# A Minibinder for a HicA-Family Toxin: Worked Edits

The target is a HicA family toxin of a type II toxin-antitoxin system, from Bacillota.

Target sequence: MRSYTIQKVIEILEKKGFSIEEPENNGVLHCIAPSYKEIKIKTDGVTHYFKVLTKYTTHFEKALEWAGVENLEDVA

Starting binder, 75 residues: GEINMEIESKKKLSVDDLAVIVMRRLREEYGLVEEGEDVEIEEVAEERPNSIDAEFTVRTRRGVIIVRVRYRRRQ

In silico complex, binder last:
């Protein structure tokens, strides 16, 4: 897994147009953008678990790809 | 392969919590997922007020693992 802090993940998502909320107040972030599928994130501080639709991955770039974000090189 | 997991907790857990638990156990207890391995998990779940029955289809480098989870909230 590439090492992203959660702060960096949030920064990149916001730059790509996602609004980030924790609506259930349970440690799960809901990342919503008009042009992309929703990404849910749960983190234990070290590992980040990304969900898009019914699929989970620990790899941020994969989650962006599944959500439909086109320029994955910008993530590095 | 097929794996059955029973989870009982006083905490109310979501399907997303269960997916995380499944991932950790597959890595730590079963050795079927490596640290840092990129996996894909698909879930189907039936949620009730104090229980969840879920099936996770975990696609790993070594193959597909079906994990059936029965979660019950303990009083």
């Amino acid at each position: 897994m590439r090492s992203y802090t959660i702060q960096k993940v949030i920064e990149i998502l916001e730059k790509k147009g996602f609004s980030i909320e924790e609506p259930e107040n349970n440690g799960v972030l809901h990342c919503i953008a008009p042009s992309y599928k929703e990404i849910k994130i749960k983190t234990d501080g070290v590992t980040h678990y990304f969900k898009v639709l019914t699929k989970y991955t620990t790899h941020f770039e994969k989650a962006l790809e599944w959500a439909g974000v086109e320029n994955l090189e910008d993530v590095a | 392969g097929e794996i059955n997991m029973e989870i009982e907790s006083k905490k109310k857990l979501s399907v997303d919590d269960l997916a995380v638990i499944v991932m950790r156990r597959l890595r730590e207890e079963y050795g079927l997922v490596e640290e840092g391995e990129d996996v894909e998990i698909e879930e189907v779940a039936e949620e009730r007020p104090n229980s969840i029955d879920a099936e996770f289809t975990v696609r790993t480098r070594r193959g597909v693992i079906i994990v059936r989870v029965r979660y019950r909230r303990r009083q």

All structures and outcomes here, including every statement about binding, come from computation; none has been measured in a laboratory.

## 1. R27Y/E42G

The starting design is the first incumbent. Its R27, on helix 1, only grazes the target's Y49, while E42, on strand 2, lies against the target's K55. What happens if R27 becomes tyrosine and E42 becomes glycine?

The candidate ranks far worse, and the incumbent stays. The model finds no reliable placement for it, so there are no new contacts to read. Glycine has no side chain to offer K55, which may contribute, but the two edits cannot be separated.

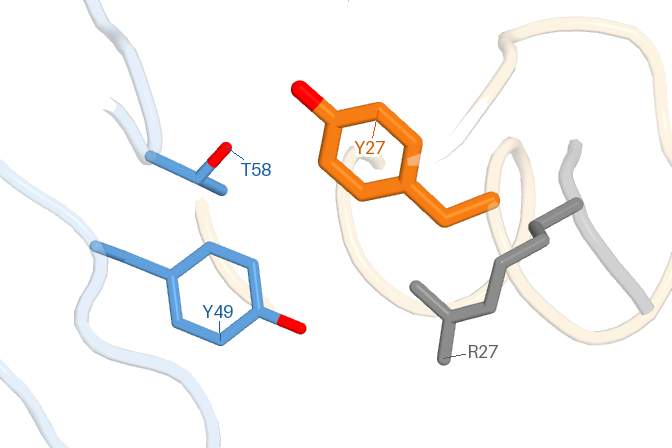
Close-up of R27Y with the target's Y49 and T58; the old side chain is gray, the new one orange and the target's residues blue. Dashes in these pictures mark polar contacts in a single prediction; the text counts only contacts that most of the models share.

## 2. A19L

A19 sits on helix 1, where its small side chain rests on the target's Y56. What does the larger, greasier leucine do there?

This candidate is expected to be a far stronger binder and becomes the incumbent. L19 now covers both Y49 and Y56 of the target, probably because its larger nonpolar side chain suits two neighboring aromatic rings. Elsewhere, the binder's E42 gains a hydrogen bond to T54 and E43 gains one to Y56, while R24 loses its salt bridge with D44.

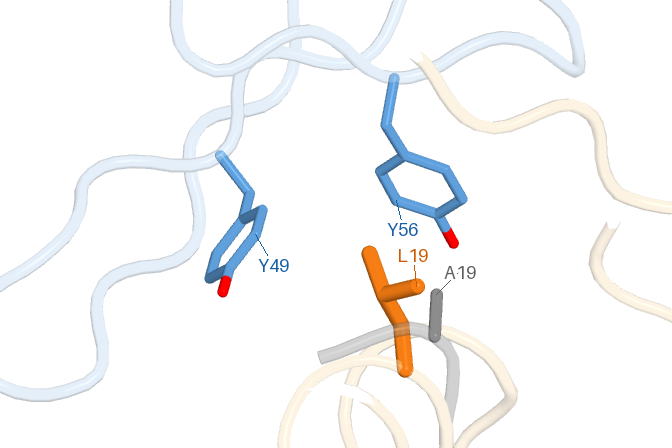
Close-up of A19L with the target's Y49 and Y56.

## 3. E37Q/E42Q

In the incumbent, E37 lies in a loop and just brushes the target's T58. E42 hydrogen-bonds to T54 and lies against T54 and K55. Does it matter if both glutamates become glutamines, similar in size but uncharged?

Hardly: the pair is predicted to be tolerated, ranking about level, and the incumbent is kept. Q42 still hydrogen-bonds to T54, including its backbone, though it leaves K55. At position 37, the binder's backbone now bonds to T58. Similar size and polarity plausibly explain the small effect.

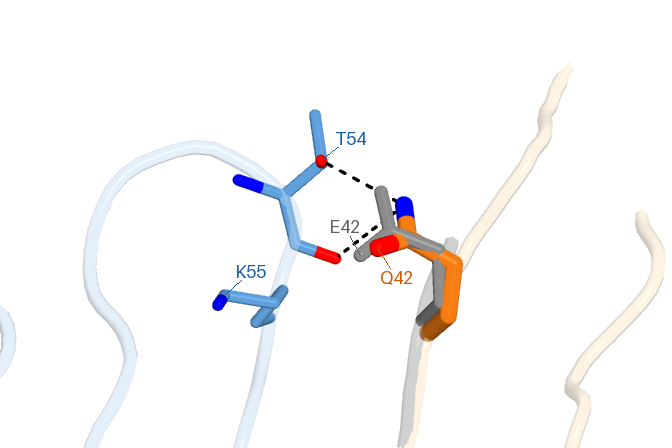
Close-up of E42Q with the target's T54 and K55.

## 4. E42T

The same glutamate, E42, can be tested alone. With its hydrogen bond to T54 and its contact with K55 at stake, how does threonine compare?

E42T is predicted to be highly damaging, so E42 remains. T42 makes only slight contact with T54 and K55, and the hydrogen bond is gone. Threonine has neither glutamate's length nor its negative charge, a likely handicap beside a threonine and a lysine.

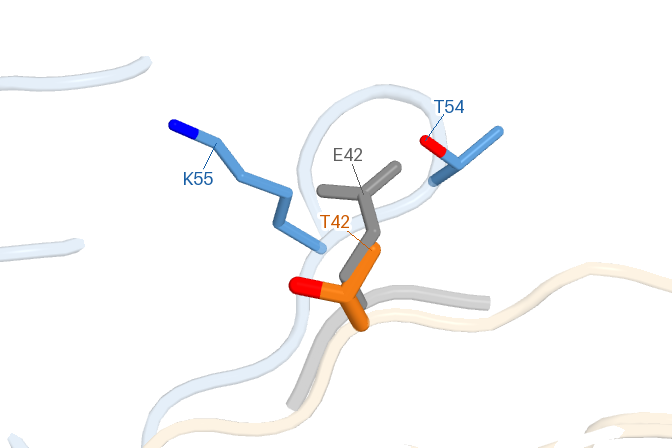
Close-up of E42T with the target's T54 and K55.

## 5. I41N

I41, on strand 2, lies against the target's Y49 and Y56, and its backbone pairs with that of Y56. Can a polar asparagine take its place?

The candidate ranks far worse and is dropped. No dependable pose emerges, so the fate of those contacts is unknown. A reasonable inference is that asparagine's polar side chain is a poor partner for the two aromatic rings that isoleucine covers.

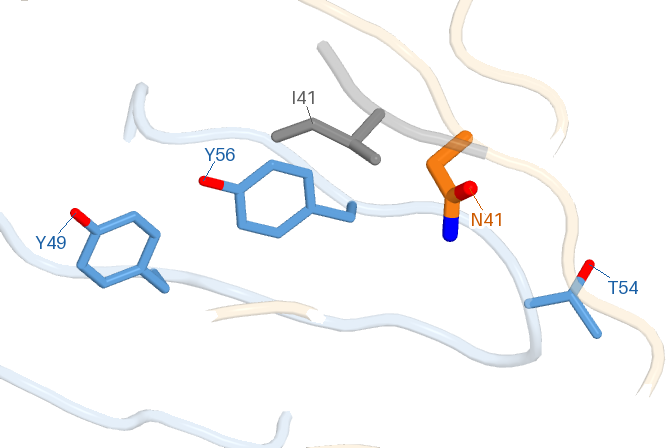
Close-up of I41N with the target's Y49, T54 and Y56.

## 6. L19I/E37Q/E40D

Three edits come together here. L19 covers the target's Y49 and Y56, E37 grazes T58, and E40, on strand 2, lies against W66. What if they become isoleucine, glutamine and aspartate?

The trio is expected to be a weaker binder, and the incumbent stands. D40 actually gains contacts: a salt bridge with K62, a hydrogen bond to T57, and packing against K62 and W66. I19, however, touches only Y56, Q37 still just grazes T58, and E42 no longer packs against T54. Reduced nonpolar cover over Y49 may outweigh the new polar contacts, though no single edit can be blamed.

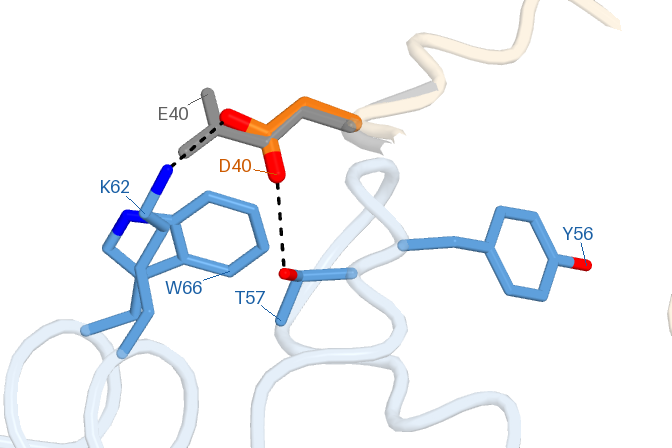
Close-up of E40D with the target's Y56, T57, K62 and W66.

## 7. E40W/F56V

E40 rests on the target's W66. The binder's own F56, on strand 3, barely meets the target's Y56. Would tryptophan at 40, with valine at 56, make a better aromatic match?

The prediction is strongly negative, and both original residues stay. The model cannot settle on a pose. Tryptophan is much bulkier than glutamate and gives up its negative charge, which could hurt near K62, but the share due to F56V is unknown.

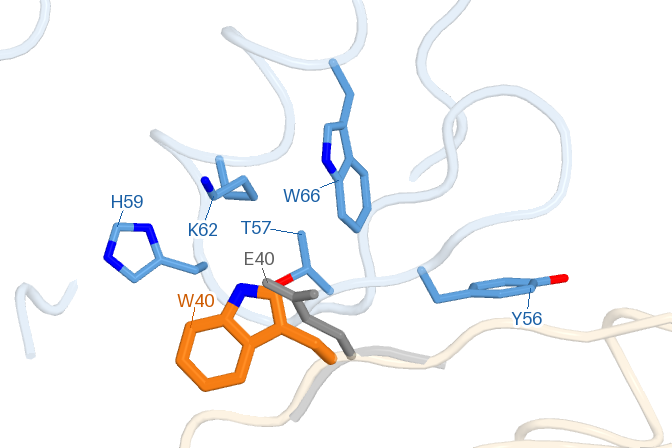
Close-up of E40W with the target's Y56, T57, H59, K62 and W66.

## 8. V39I/I41Y

V39, in the loop leading into strand 2, holds the target's T58 through backbone hydrogen bonds. I41 covers Y49 and Y56 and pairs with Y56 through its backbone. Do larger side chains, isoleucine and tyrosine, improve this stretch?

They rank far worse together, leaving the incumbent unchanged. Again there is no trustworthy pose. The added bulk may be hard to fit along this closely paired edge, but the test does not show which edit matters more.

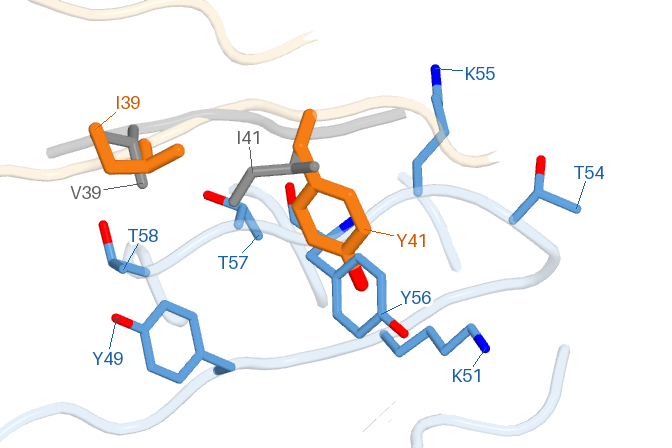
Close-up of I41Y and V39I, laid onto the earlier design's pose, with the target's Y49, K51, T54, K55, Y56, T57 and T58.

## 9. L19V/M23L/E37T

On helix 1, L19 covers the target's Y49 and Y56, and M23 also lies on Y49. E37 skims T58 from its loop. What follows from valine at 19, leucine at 23 and threonine at 37?

The candidate is expected to be a much weaker binder and is set aside. V19 keeps Y56 but loses Y49, while L23 stays on Y49. The backbone at T37 now bonds to T58, E40 gains a salt bridge with K62, and D38 packs against H59; one V39 backbone bond shifts from T58 to T57, and E43 loses its hydrogen bond to Y56. Valine's smaller nonpolar surface is a plausible weakness, shared with two other edits.

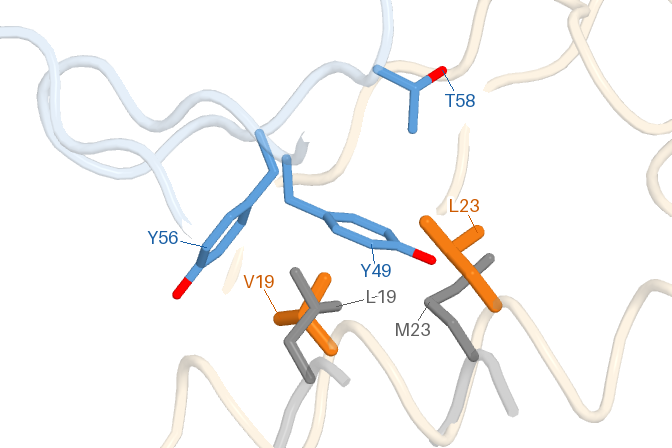
Close-up of L19V and M23L with the target's Y49, Y56 and T58.

## 10. D17E/Y71W

D17, on helix 1, forms a salt bridge with the target's K42. Y71, on strand 4, has no steady target contact. How does a slightly longer acid at 17 fare, combined with tryptophan at 71?

The pair is predicted to be advantageous and becomes the incumbent. E17 gives up K42 and instead hydrogen-bonds to and packs against N26, perhaps helped by its extra length. D16 also reaches V28, and R27 forms a salt bridge with D44, though E42 leaves K55. W71 still touches nothing on the target, and its share of the gain is unknown.

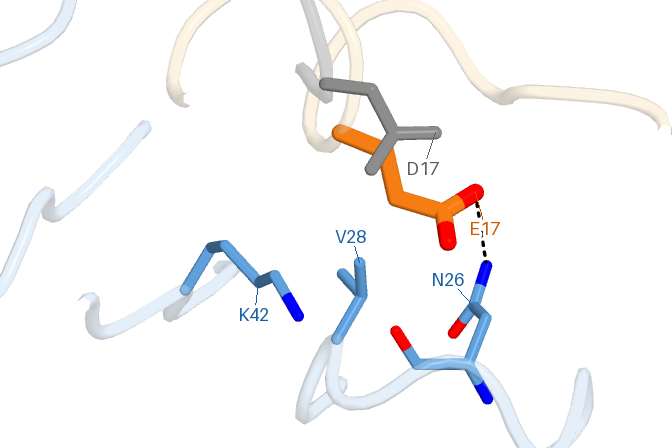
Close-up of D17E with the target's N26, V28 and K42.

## 11. L18I/E46R/R62G

None of these three binder residues steadily touches the target: L18 is on helix 1, E46 on strand 2 and R62 in a loop. Can they be changed to isoleucine, arginine and glycine without consequence?

No: the set ranks far worse, and the incumbent survives. The new residues make no target contacts either, yet L19 and I41 both lose Y49, and E42 loses its hydrogen bond to T54. The edits may disturb the binder's own structure, but the contacts do not reveal which one does so.

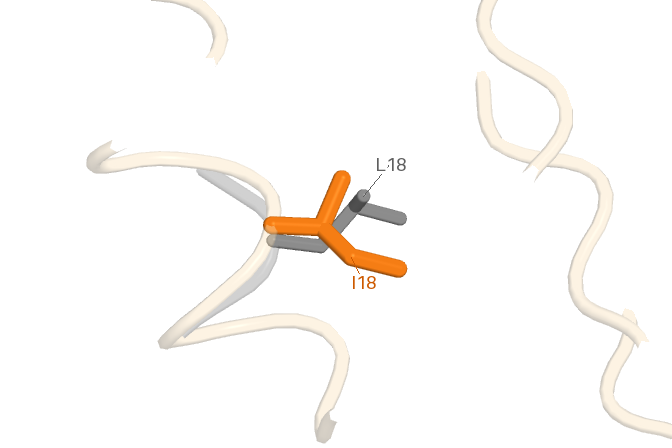
Close-up of L18I, with no target residue close enough to be drawn.

## 12. I3V/K10T

I3, on strand 1, and K10, in a loop, also lie away from the target. Are valine and threonine acceptable substitutes?

Together they are predicted to be severely damaging, so I3 and K10 remain. Neither new residue meets the target, but E17 loses its hydrogen bond to N26, and L19 and I41 lose contact with Y49. Valine's smaller nonpolar side chain might loosen the binder's packing; the contacts alone cannot confirm it.

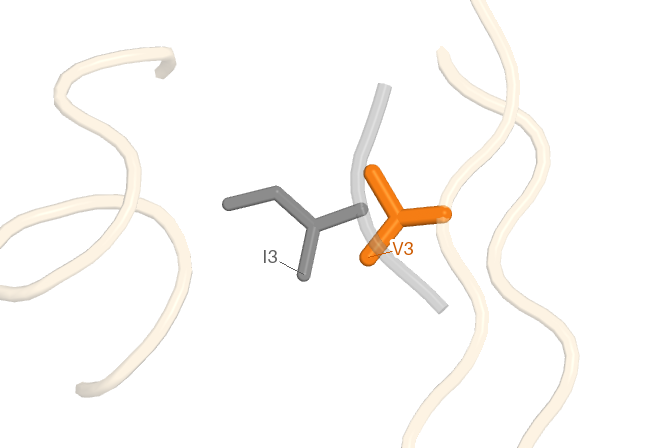
Close-up of I3V, with no target residue close enough to be drawn.

## 13. V39A/F56P

V39 contributes backbone hydrogen bonds to the target's T58, and the binder's F56 skims the target's Y56. What if the first shrinks to alanine and the second becomes proline?

This candidate ranks far worse and is not carried forward. It has no confidently modelled pose. Proline generally fits poorly within a strand, so F56P may upset the binder itself, but V39A could also contribute.

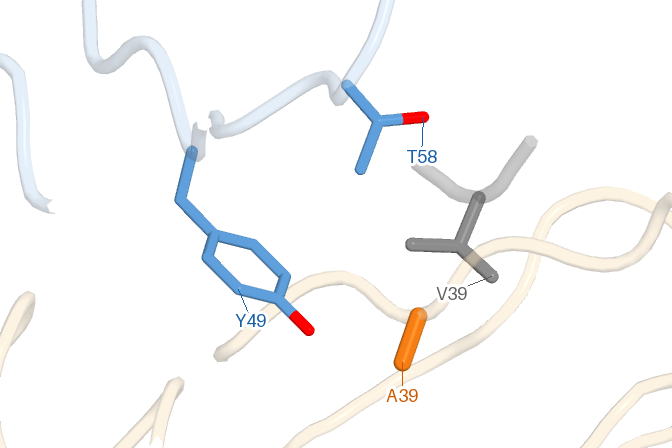
Close-up of V39A, laid onto the earlier design's pose, with the target's Y49 and T58.

## 14. E46R

E46 returns, now by itself. It lies on strand 2 without a steady target contact. Does reversing its charge with arginine matter?

It does: the single edit is expected to make a far weaker binder, so E46 stays. R46 does not touch the target, but E17 loses its hydrogen bond to N26, and L19 and I41 lose Y49. The charge reversal may unsettle the binder internally, although the contacts do not show how.

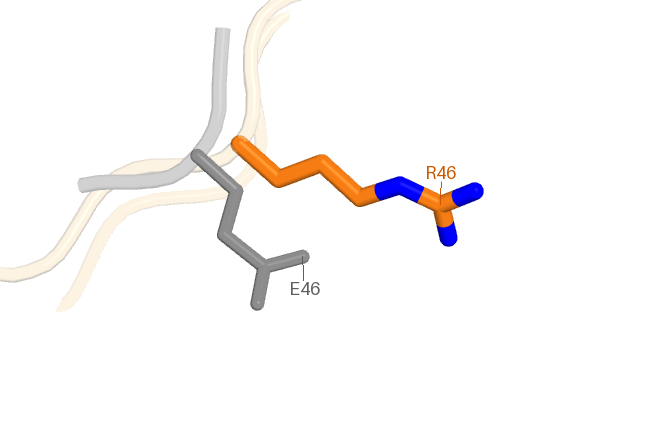
Close-up of E46R, with no target residue close enough to be drawn.

## 15. V15L/D38Q/E43H

V15, on helix 1, barely meets the target's Y56, and D38, in a loop, hydrogen-bonds to and packs against H59. E43, on strand 2, has a salt bridge with K51, a hydrogen bond to and packing against Y56, and backbone pairing with T54. Can leucine, glutamine and histidine replace them?

The trio is predicted to be very damaging and is rejected. Q38 keeps H59, and L15 lightly touches K51 and Y56. H43 contacts T54 and Y56 but loses the salt bridge with K51, as does D16, and E17 loses N26. Giving up E43's negative charge opposite a lysine is a likely cost, though the edits are not isolated.

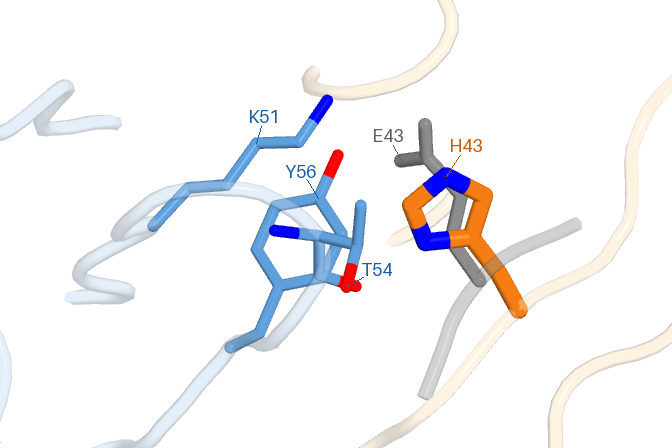
Close-up of E43H with the target's K51, T54 and Y56.

## 16. R27Q/E40R/E42K

R27 forms a salt bridge with the target's D44, E40 lies on W66, and E42 hydrogen-bonds to and packs against T54. What if the arginine turns neutral and both glutamates turn positive, as R27Q, E40R and E42K?

The outcome is far worse, and the incumbent holds. No pose can be relied on. Two new positive charges near the target's K55 and K62 would probably be repelled, while Q27 cannot keep a salt bridge with D44; the edits' separate effects remain unknown.

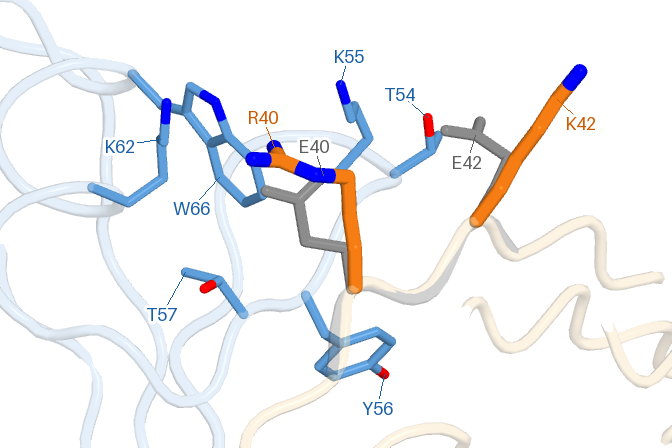
Close-up of E40R and E42K, laid onto the earlier design's pose, with the target's T54, K55, Y56, T57, K62 and W66.

## 17. K11Y/E37S/E42D

K11 is in a loop without steady target contact, E37 grazes the target's T58, and E42 bonds to and packs against T54. How do tyrosine, serine and aspartate perform in their places?

The candidate ranks better and becomes the incumbent. D42 now makes only light contact with T54 and K55, and R27 loses D44. In exchange, the loop engages more: the backbones of S37 and G36 bond to T58 and T47, E35 packs against V46, and V39 packs against T58. These loop contacts may explain the gain, but the credit belongs to the group, including Y11, which does not touch the target.

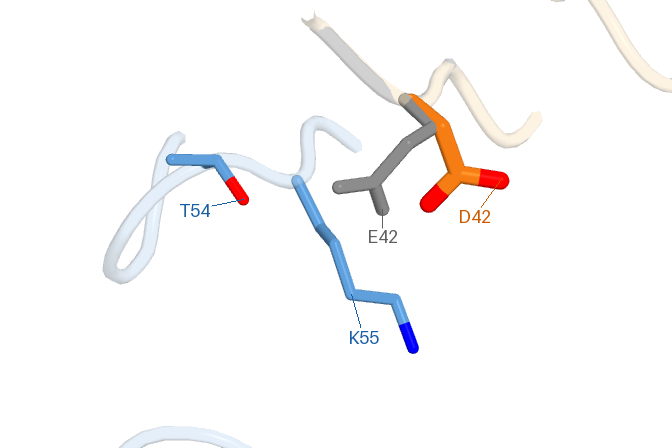
Close-up of E42D with the target's T54 and K55.

## 18. E43F

E43 has a salt bridge with the target's K51, a hydrogen bond to Y56 and backbone pairing with T54. Could phenylalanine, an aromatic residue near an aromatic partner, serve instead?

E43F is predicted to be profoundly damaging, and E43 is retained. The model gives no firm pose. Phenylalanine has neither a charge for K51 nor a side-chain hydrogen bond for Y56, which plausibly makes it unsuitable here.

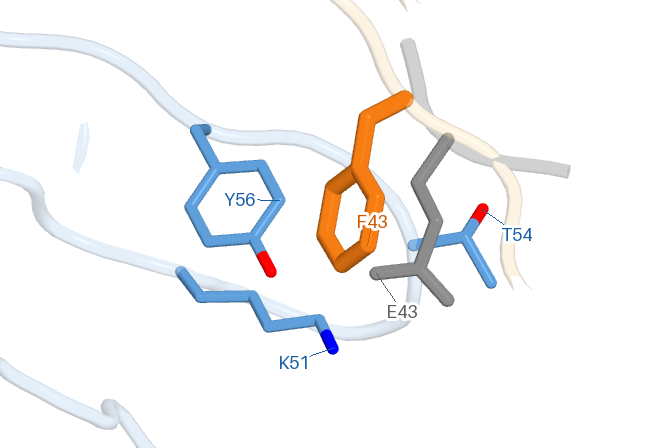
Close-up of E43F, laid onto the earlier design's pose, with the target's K51, T54 and Y56.

## 19. D38N/I41M

D38 lightly touches the target's M1, T58 and H59. I41 covers Y49 and Y56 while pairing with Y56 through its backbone. Are asparagine and methionine close enough replacements?

The pair ranks far worse, so the incumbent is unchanged. Yet N38 packs against M1 and H59, and M41 keeps all of I41's listed contacts. R24 loses D44 while R27 gains it, and D16 no longer packs against Y56. These shifts do not clearly explain so large a drop.

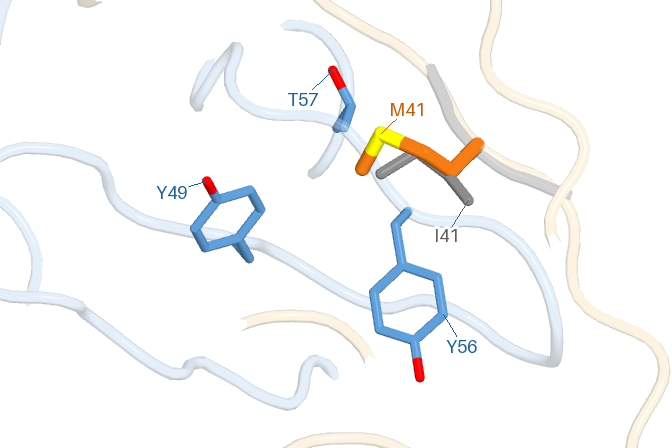
Close-up of I41M with the target's Y49, Y56 and T57.

## The overall best

The best design is the candidate from section 17, carrying K11Y, D17E, A19L, E37S, E42D and Y71W. It is predicted to bind far more strongly than the starting design.

Final binder sequence: GEINMEIESKYKLSVDELLVIVMRRLREEYGLVEEGSDVEIDEVAEERPNSIDAEFTVRTRRGVIIVRVRWRRRQ

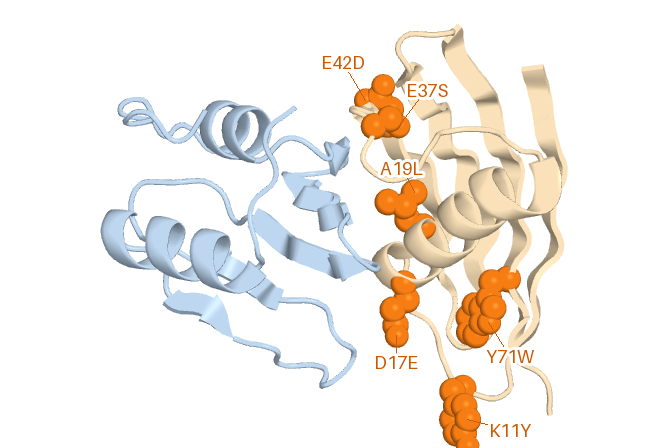
The whole final complex, with the target pale blue, the binder pale orange and the side chains that differ from the start shown as orange spheres.

## What this target wants from a binder

The predictions favor a nonpolar patch over the target's Y49 and Y56. Leucine at 19 has the clearest support, since A19L was tested alone; isoleucine and valine lost only in mixed sets. Isoleucine is the best choice seen at 41, where asparagine alone is damaging. V20 and M23 add cover over Y49.

Around that patch, charges should complement the target. Glutamate at 43 faces K51, and phenylalanine alone fails there. D16 meets K40 and K51, and R24 meets D44, though neither was edited. Glutamate at 17 reaches N26 in a winning pair. Position 42 accepts glutamate, or glutamine and aspartate within sets, but not threonine alone.

In the loop, serine at 37 belongs to a winning set, and V39 holds T58 largely through its backbone. E40 sits on W66; every set that replaced it lost, without isolating the cause.

The predictions advise against polar residues at 41, loss of the acid at 43, and, more tentatively, positive charge at 40 and 42. Residues away from the interface need care too: E46R alone is strongly damaging without touching the target.